Researcher: The target is an (S)-ureidoglycine aminohydrolase cupin domain-containing protein from Actinomycetes.

Target sequence: MERGDGTTSSRRLLSADLLSGMPSLPPAAPGEESETLTTALTEFKGVQIGVWDIAPGVATDTEVDEVFLVLAGKGRVAFEDGSSLELRPGVLVGLVAGDRTTWSIDEPLRKVYFA

Starting minibinder: ERERVVRILLNILEELNREGYIAPGRLRMSRQTVRRAIIKRFKERGITVVQVRRALRGDLYIVRILTKEGNVYEALYRPRPTEADLQ

Modelled complex:
């Protein structure tokens, strides 16, 4: 690997393309939660920035404070108050620490998150 | 080296089980909190983890990490119930 990559351009370039190269995560089997993959990119002024991929299926979580942008996929996230949000590329969502969520994923989904 | 890093991963998962981060079949804390704990404990041992993949099959956790050097390690871990789980 040339040293120039590790000096100037690689420090600035966090990812060449987040819109492609999604991992192949198998859909959840009956009774199992969807597989997820989290890839850390950087930390900027105390905010962690990374990519989250989730396989088709259902998963639950307790959230942290986070903003995320959907880059690919299709699904829905539901909250304890009975509300829910459709997820598709371009959707921008704010999550509050302590939110109880249920993620229902129809097509493999990728989000970039800021947390 | 591979056996050593896999042992470290298993030890970290055991620590997280004892400390109430994970339980059989579920997490006791958010996925982000558990992920950050794994990364932090690896860093304390001189290993920089950049990716964490987790799958849950029944009570079995399948955890894969990717290090900064590009190495992949995987462990299969079955958490034990804590006293709270047995009450």
């Amino acid at each position: 690997m040339e040293r120039g990559d590790g000096t100037t351009s690689s420090r600035r370039l966090l990812s060449a393309d987040l819109l492609s190269g999604m991992p192949s995560l198998p859909p959840a089997a009956p009774g199992e939660e969807s597989e997820t993959l989290t890839t850390a990119l950087t930390e900027f002024k105390g905010v962690q920035i990374g990519v989250w991929d989730i396989a088709p299926g259902v998963a639950t979580d307790t959230e942290v404070d986070e903003v995320f942008l959907v880059l690919a996929g299709k699904g829905r996230v539901a909250f304890e108050d009975g509300s829910s949000l459709e997820l598709r590329p371009g959707v921008l969502v704010g999550l509050v620490a302590g939110d109880r969520t249920t993620w229902s994923i129809d097509e493999p989904l990728r989000k970039v998150y800021f947390a | 080296e591979r056996e050593r890093v896999v042992r470290i991963l298993l030890n970290i998962l055991e620590e997280l089980n004892r400390e109430g981060y994970i339980a059989p079949g579920r997490l006791r804390m958010s996925r982000q909190t558990v992920r950050r704990a794994i990364i932090k404990r690896f860093k304390e041992r001189g290993i920089t983890v950049v990716q964490v993949r987790r799958a849950l099959r029944g009570d079995l956790y399948i955890v894969r990490i990717l290090t900064k050097e590009g190495n992949v390690y995987e462990a299969l871990y079955r958490p034990r119930p804590t006293e709270a789980d047995l009450q």

All structures and changes in binding here are computed predictions, not laboratory measurements. What does R31->K do in the binder?

Modeller: Predicted affinity is about the same, so the starting design remains the reference. Arginine at this position in the binder's second helix forms salt bridges with target E33 and D61. Lysine keeps the bridge to E33 and the hydrogen bonds to target T60 and D61, but loses the charge pairing with D61, at no evident net cost.

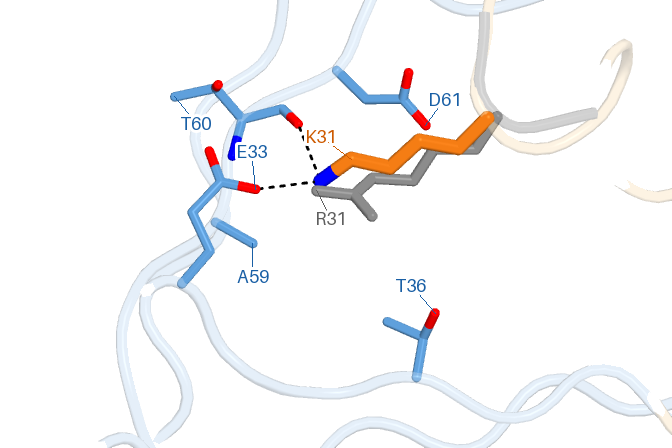
Binder R31->K beside target E33, T60 and D61, with the old side chain gray, the new one orange and target residues blue. Only one of the repeated predictions is pictured each time, with dashes for its possible hydrogen bonds; the text follows the consensus of the predictions, so the two can differ.

Researcher: What about R31->S?

Modeller: The modelled interaction gets much stronger, and this variant becomes the reference. Serine gives up the salt bridges and the bond to target T60, while hydrogen bonding to target D61 through both backbone and side chain. I infer that a small polar residue fits here better than a long cationic one, despite the acidic neighbours.

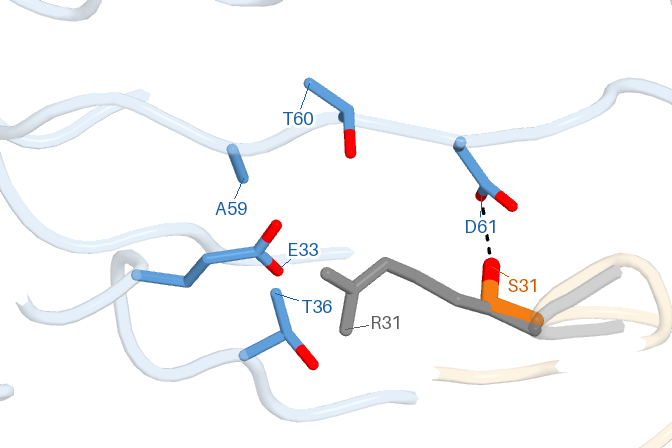
Binder R31->S with target E33, T36, T60 and D61.

Researcher: How does R36->M compare with that reference?

Modeller: Predicted affinity is lower, so arginine stays. From the second helix, binder R36 hydrogen bonds to target Q48 and the backbone of target A115. Methionine still rests against Q48, but its side chain cannot donate hydrogen bonds, which probably accounts for the drop.

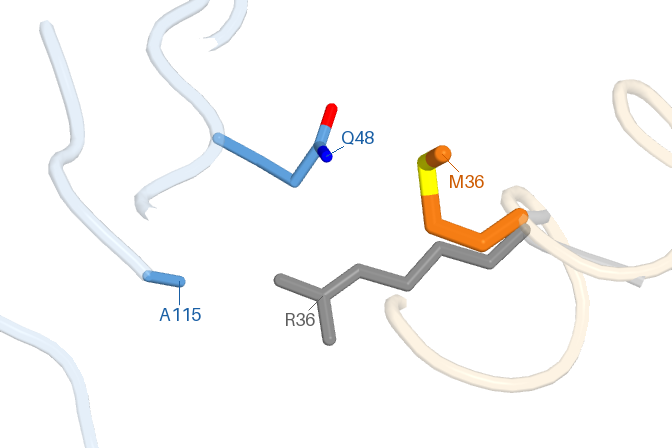
Binder R36->M near target Q48 and A115.

Researcher: And R54->L, in the binder's first strand?

Modeller: The modelled interface deteriorates sharply, and the reference is unchanged. Binder R54 makes a backbone-to-backbone hydrogen bond with target T36, part of the pairing between binder and target strands. Leucine only grazes T36. In the helix, binder R35 gains a bond to target T38 but loses that to Y113, and binder R36 loses its bonds to target Q48 and A115, so the disturbance seems to spread beyond the strand.

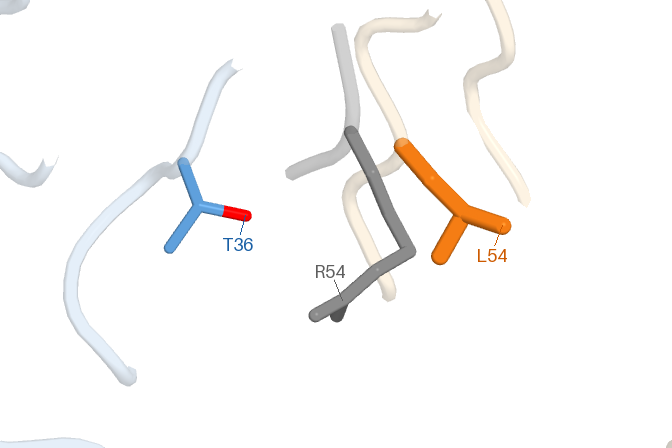
Binder R54->L beside target T36.

Researcher: What happens with the charge reversal R57->E?

Modeller: It weakens the modelled interaction and is not kept. At this first-strand position, both residues make only marginal contact with target E32, so the contacts do not explain the result. Repulsion between the new glutamate and that acidic target loop is plausible, since charges act without touching.

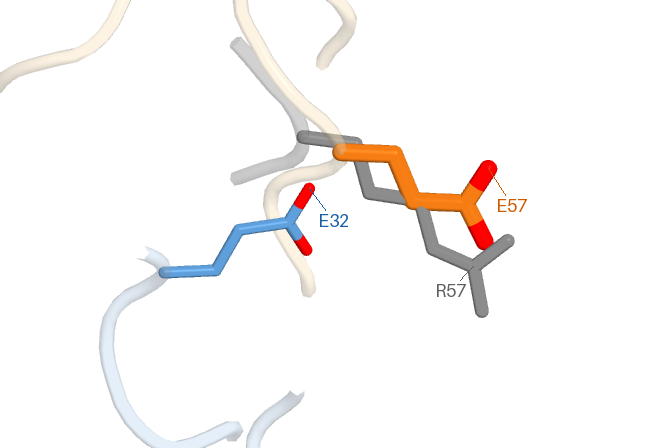
Binder R57->E near target E32.

Researcher: What does S30->R do, in the loop before the second helix?

Modeller: Predicted affinity is far lower, so serine is retained. Either residue lies against target T62, but with arginine, binder R35 loses its hydrogen bond to target Y113, and binder R36 loses those to target Q48 and A115. The extra bulk may shift how the helix sits.

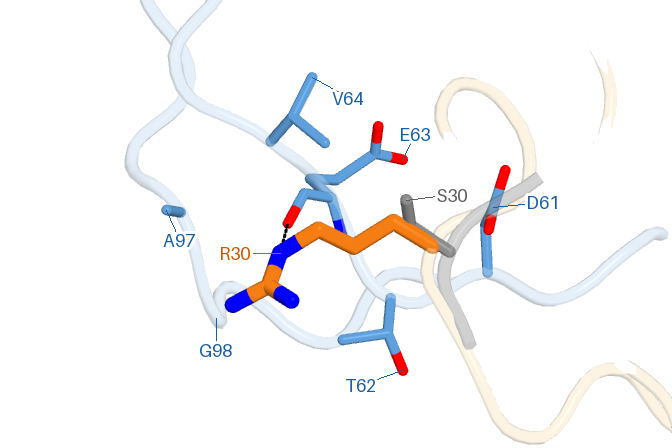
Binder S30->R alongside target D61, T62, E63 and V64.

Researcher: Back in the first strand, how does R53->V fare?

Modeller: The modelled interaction becomes much weaker, and the reference stands. Binder R53 stretches along target L25, E35 and L37 and forms a salt bridge with E35. Valine still touches E35 and L37, but loses L25 and the bridge. Binder R64 pairs with target E35 instead, apparently without compensating. Both the reach and the charge of arginine seem useful here.

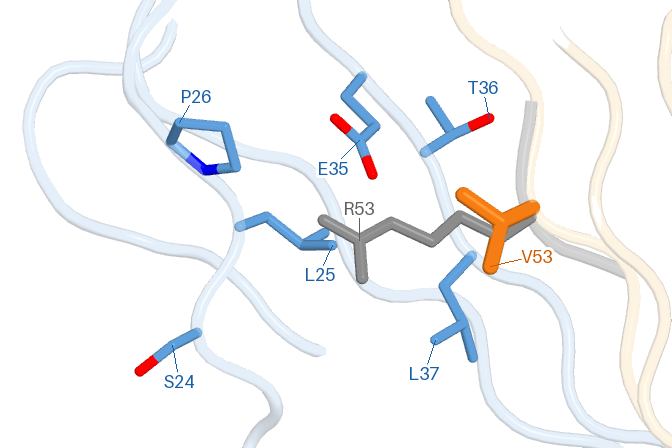
Binder R53->V among target L25, E35 and L37.

Researcher: And R35->A, in the second helix?

Modeller: The modelled interface improves, making R31->S/R35->A the reference. Alanine keeps the contact with target T38 and gives up arginine's hydrogen bond to target Y113. The preceding binder loop engages more closely: R28 and S30 gain backbone hydrogen bonds to target T62, and S30 meets target D61. Some helix contacts go, including the side-chain bond from binder S31 to target D61. A smaller residue may let the helix and loop settle into a better overall position.

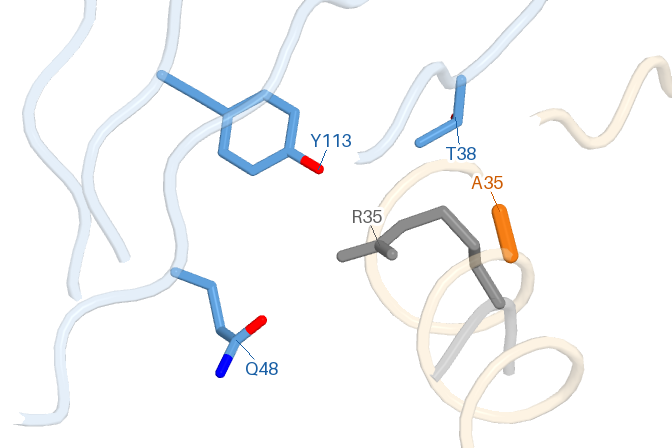
Binder R35->A with target T38, Q48 and Y113.

Researcher: What comes of I39->L?

Modeller: Predicted affinity holds steady, and isoleucine stays. Both side chains at this helix position only brush target A40, so exchanging one hydrophobic shape for another changes little at the interface.

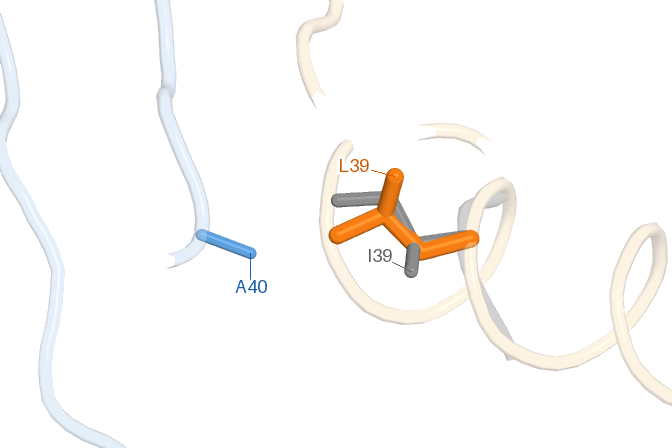
Binder I39->L near target A40.

Researcher: How about V52->Y?

Modeller: This variant has lower predicted affinity and is set aside. The strand's backbone hydrogen bond to target T38 survives, but binder R28 and S30 lose their bonds to target T62. Meanwhile, binder S31 regains its side-chain bond to target D61, and binder Q32 again touches target V64. The large ring may push the binder back toward its earlier placement.

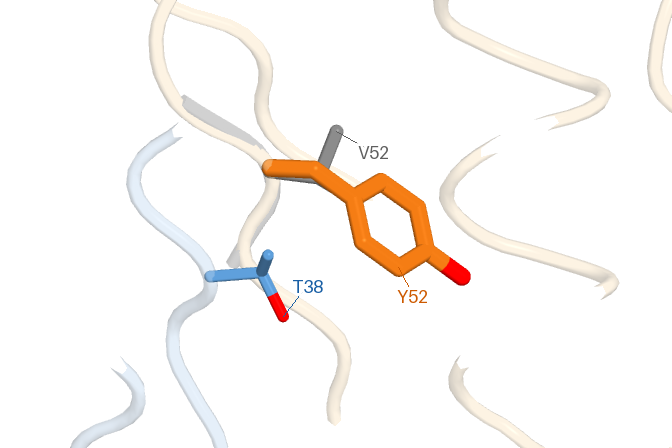
Binder V52->Y beside target T38.

Researcher: What does R54->L do on the current reference?

Modeller: Here the modelled interaction gets stronger, and R31->S/R35->A/R54->L becomes the reference. Leucine loses arginine's salt bridge to target E33 and its bond to the backbone of target S34, but this time preserves the backbone pairing with target T36. Binder S31 trades its bond to target D61 for one to T36, binder R36 regains its bond to target A115, and binder R57 forms a salt bridge with target E35.

The only sequence difference from the earlier leucine variant is R35->A. The effect at binder position 54 therefore depends on position 35, perhaps because alanine leaves room for helix and strand to seat together.

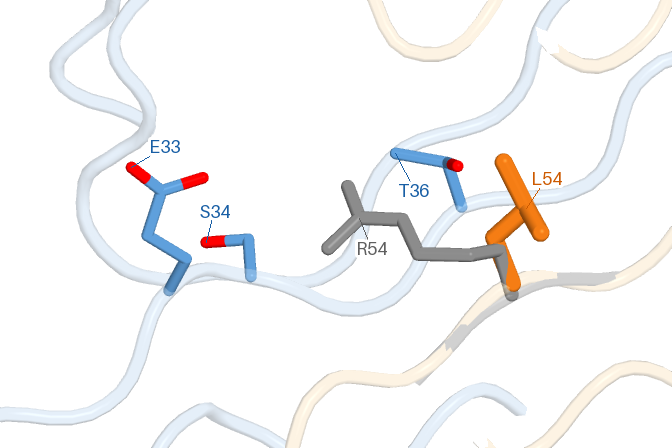
Binder R54->L with target E33, S34 and T36.

Researcher: What is the effect of S31->V?

Modeller: Predicted affinity falls steeply, so serine remains. In the reference, binder S31 hydrogen bonds to target T36 and W52. Valine touches W52 and makes a backbone bond to target D61, but has no hydroxyl to keep serine's bonds. Binder R28 and R36 also lose their bonds to target T62 and A115, respectively. A branched, nonpolar group appears poorly suited to this spot.

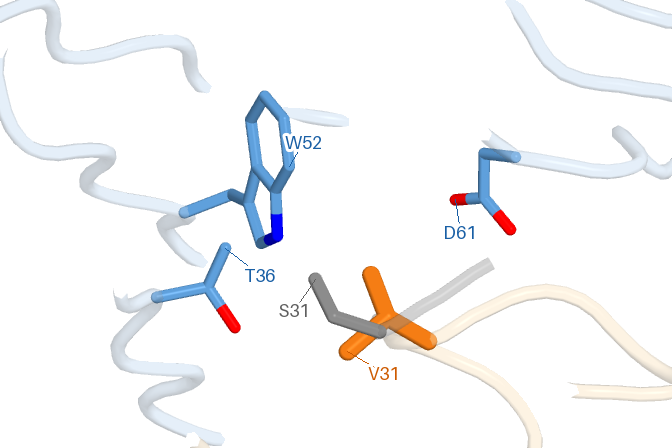
Binder S31->V among target T36, W52 and D61.

Researcher: And L27->P, in the binder's loop?

Modeller: The modelled interface is about as good as before, and the mutation is not carried forward. Leucine scarcely reaches target E33, whereas proline sits against target R100. The loop accommodates the more rigid residue, but the new contact brings no clear benefit.

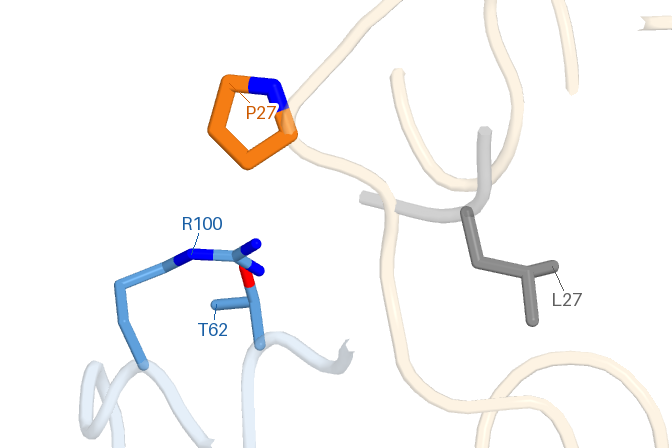
Binder L27->P near target T62 and R100, with the old binder laid onto the new pose.

Researcher: How does Q32->D turn out?

Modeller: There is little change in predicted affinity, so glutamine stays. From the second helix, binder Q32 lies against target W52 and Y113 and hydrogen bonds to target E66 and K111. Aspartate keeps the W52 contact and forms a salt bridge with K111, but brings negative charge close to target E63 and E66. Binder R36 also leaves target A115 and pairs with E66. These gains and costs may roughly cancel.

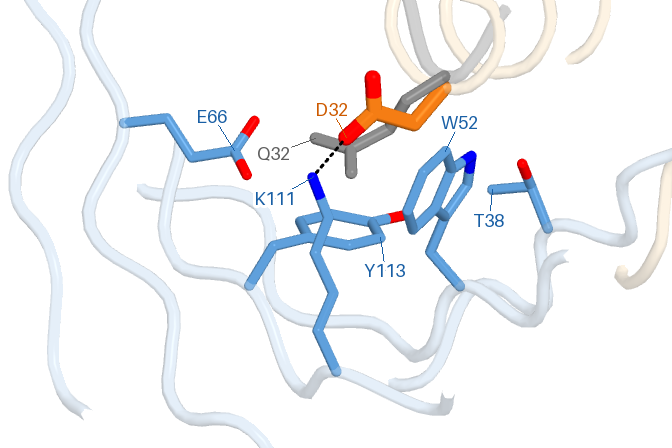
Binder Q32->D with target W52, E66, K111 and Y113.

Researcher: What about K68->R?

Modeller: The modelled interaction is essentially unchanged, and the reference keeps lysine. Neither residue in this binder loop makes a lasting contact with the target, and the charge is the same.

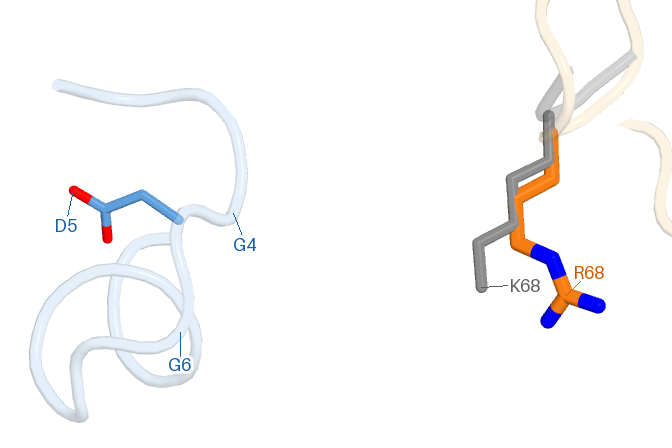
Binder K68->R with target G4, D5 and G6.

Researcher: What does S31->M do?

Modeller: It makes the modelled interface deteriorate markedly and is dropped. Methionine touches target T36 but loses serine's hydrogen bonds to target T36 and W52, while binder R36 comes away from target A115. Taken with valine, arginine and lysine, this suggests that the site favors a small side chain able to hydrogen bond at short range.

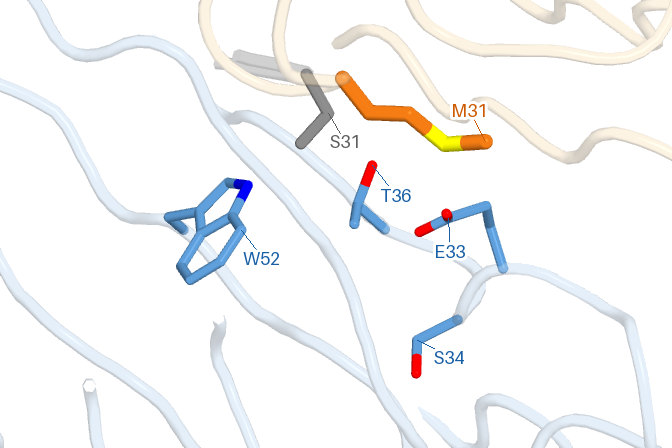
Binder S31->M near target E33, S34, T36 and W52.

Researcher: And K43->M, farther along the second helix?

Modeller: Predicted affinity stays level, and the reference is retained. Lysine only skims target M1, and methionine has no consistent target contact, so the position appears peripheral.

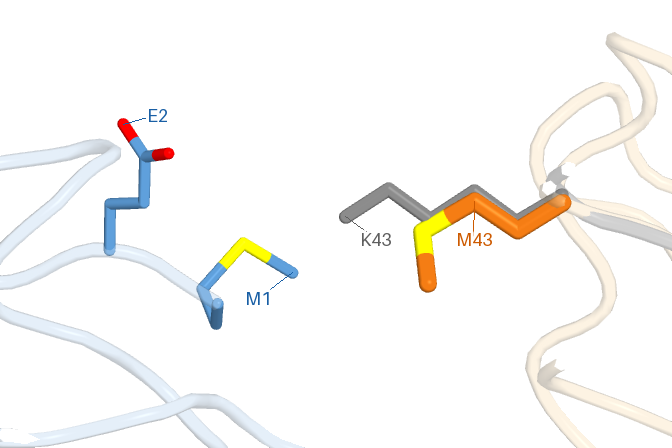
Binder K43->M with target M1 and E2.

Researcher: Which variant is best overall?

Modeller: It is R31->S/R35->A/R54->L, with a confidently modelled interface and far higher predicted affinity than the starting design.

Its sequence: ERERVVRILLNILEELNREGYIAPGRLRMSSQTVARAIIKRFKERGITVVQVRLALRGDLYIVRILTKEGNVYEALYRPRPTEADLQ

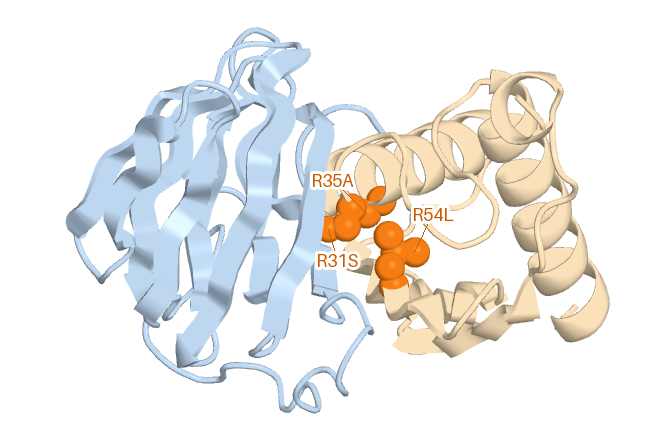
The whole final complex, with the target pale blue, the binder pale orange and the side chains of R31->S/R35->A/R54->L as orange spheres.

Researcher: What does this target want from a binder?

Modeller: The predictions favor a paired strand with a helix seated alongside it. Binder V50, V52 and L54 make backbone hydrogen bonds to target A40, T38 and T36, and binder Q51 adds a side-chain bond to target T39. Long, positive side chains are favored at binder 53, which covers target L25 and L37 while pairing with E35, and at binder 57, which faces target E32 and E35.

In the helix and its loop, the predictions favor small binder residues: S30 against target D61 and T62, S31 offering its hydroxyl to target T36 and W52, and A35 against target T38. Binder position 36 does better with arginine's hydrogen bond donors than with methionine, while position 32 accepts glutamine or aspartate as a partner for target K111.

In the binder, they disfavor arginine at 30, long or nonpolar side chains at 31, tyrosine at 52, valine at 53 and negative charge at 57. Leucine at 54 is favored with alanine at 35 and strongly disfavored with arginine there, so those positions are best chosen together.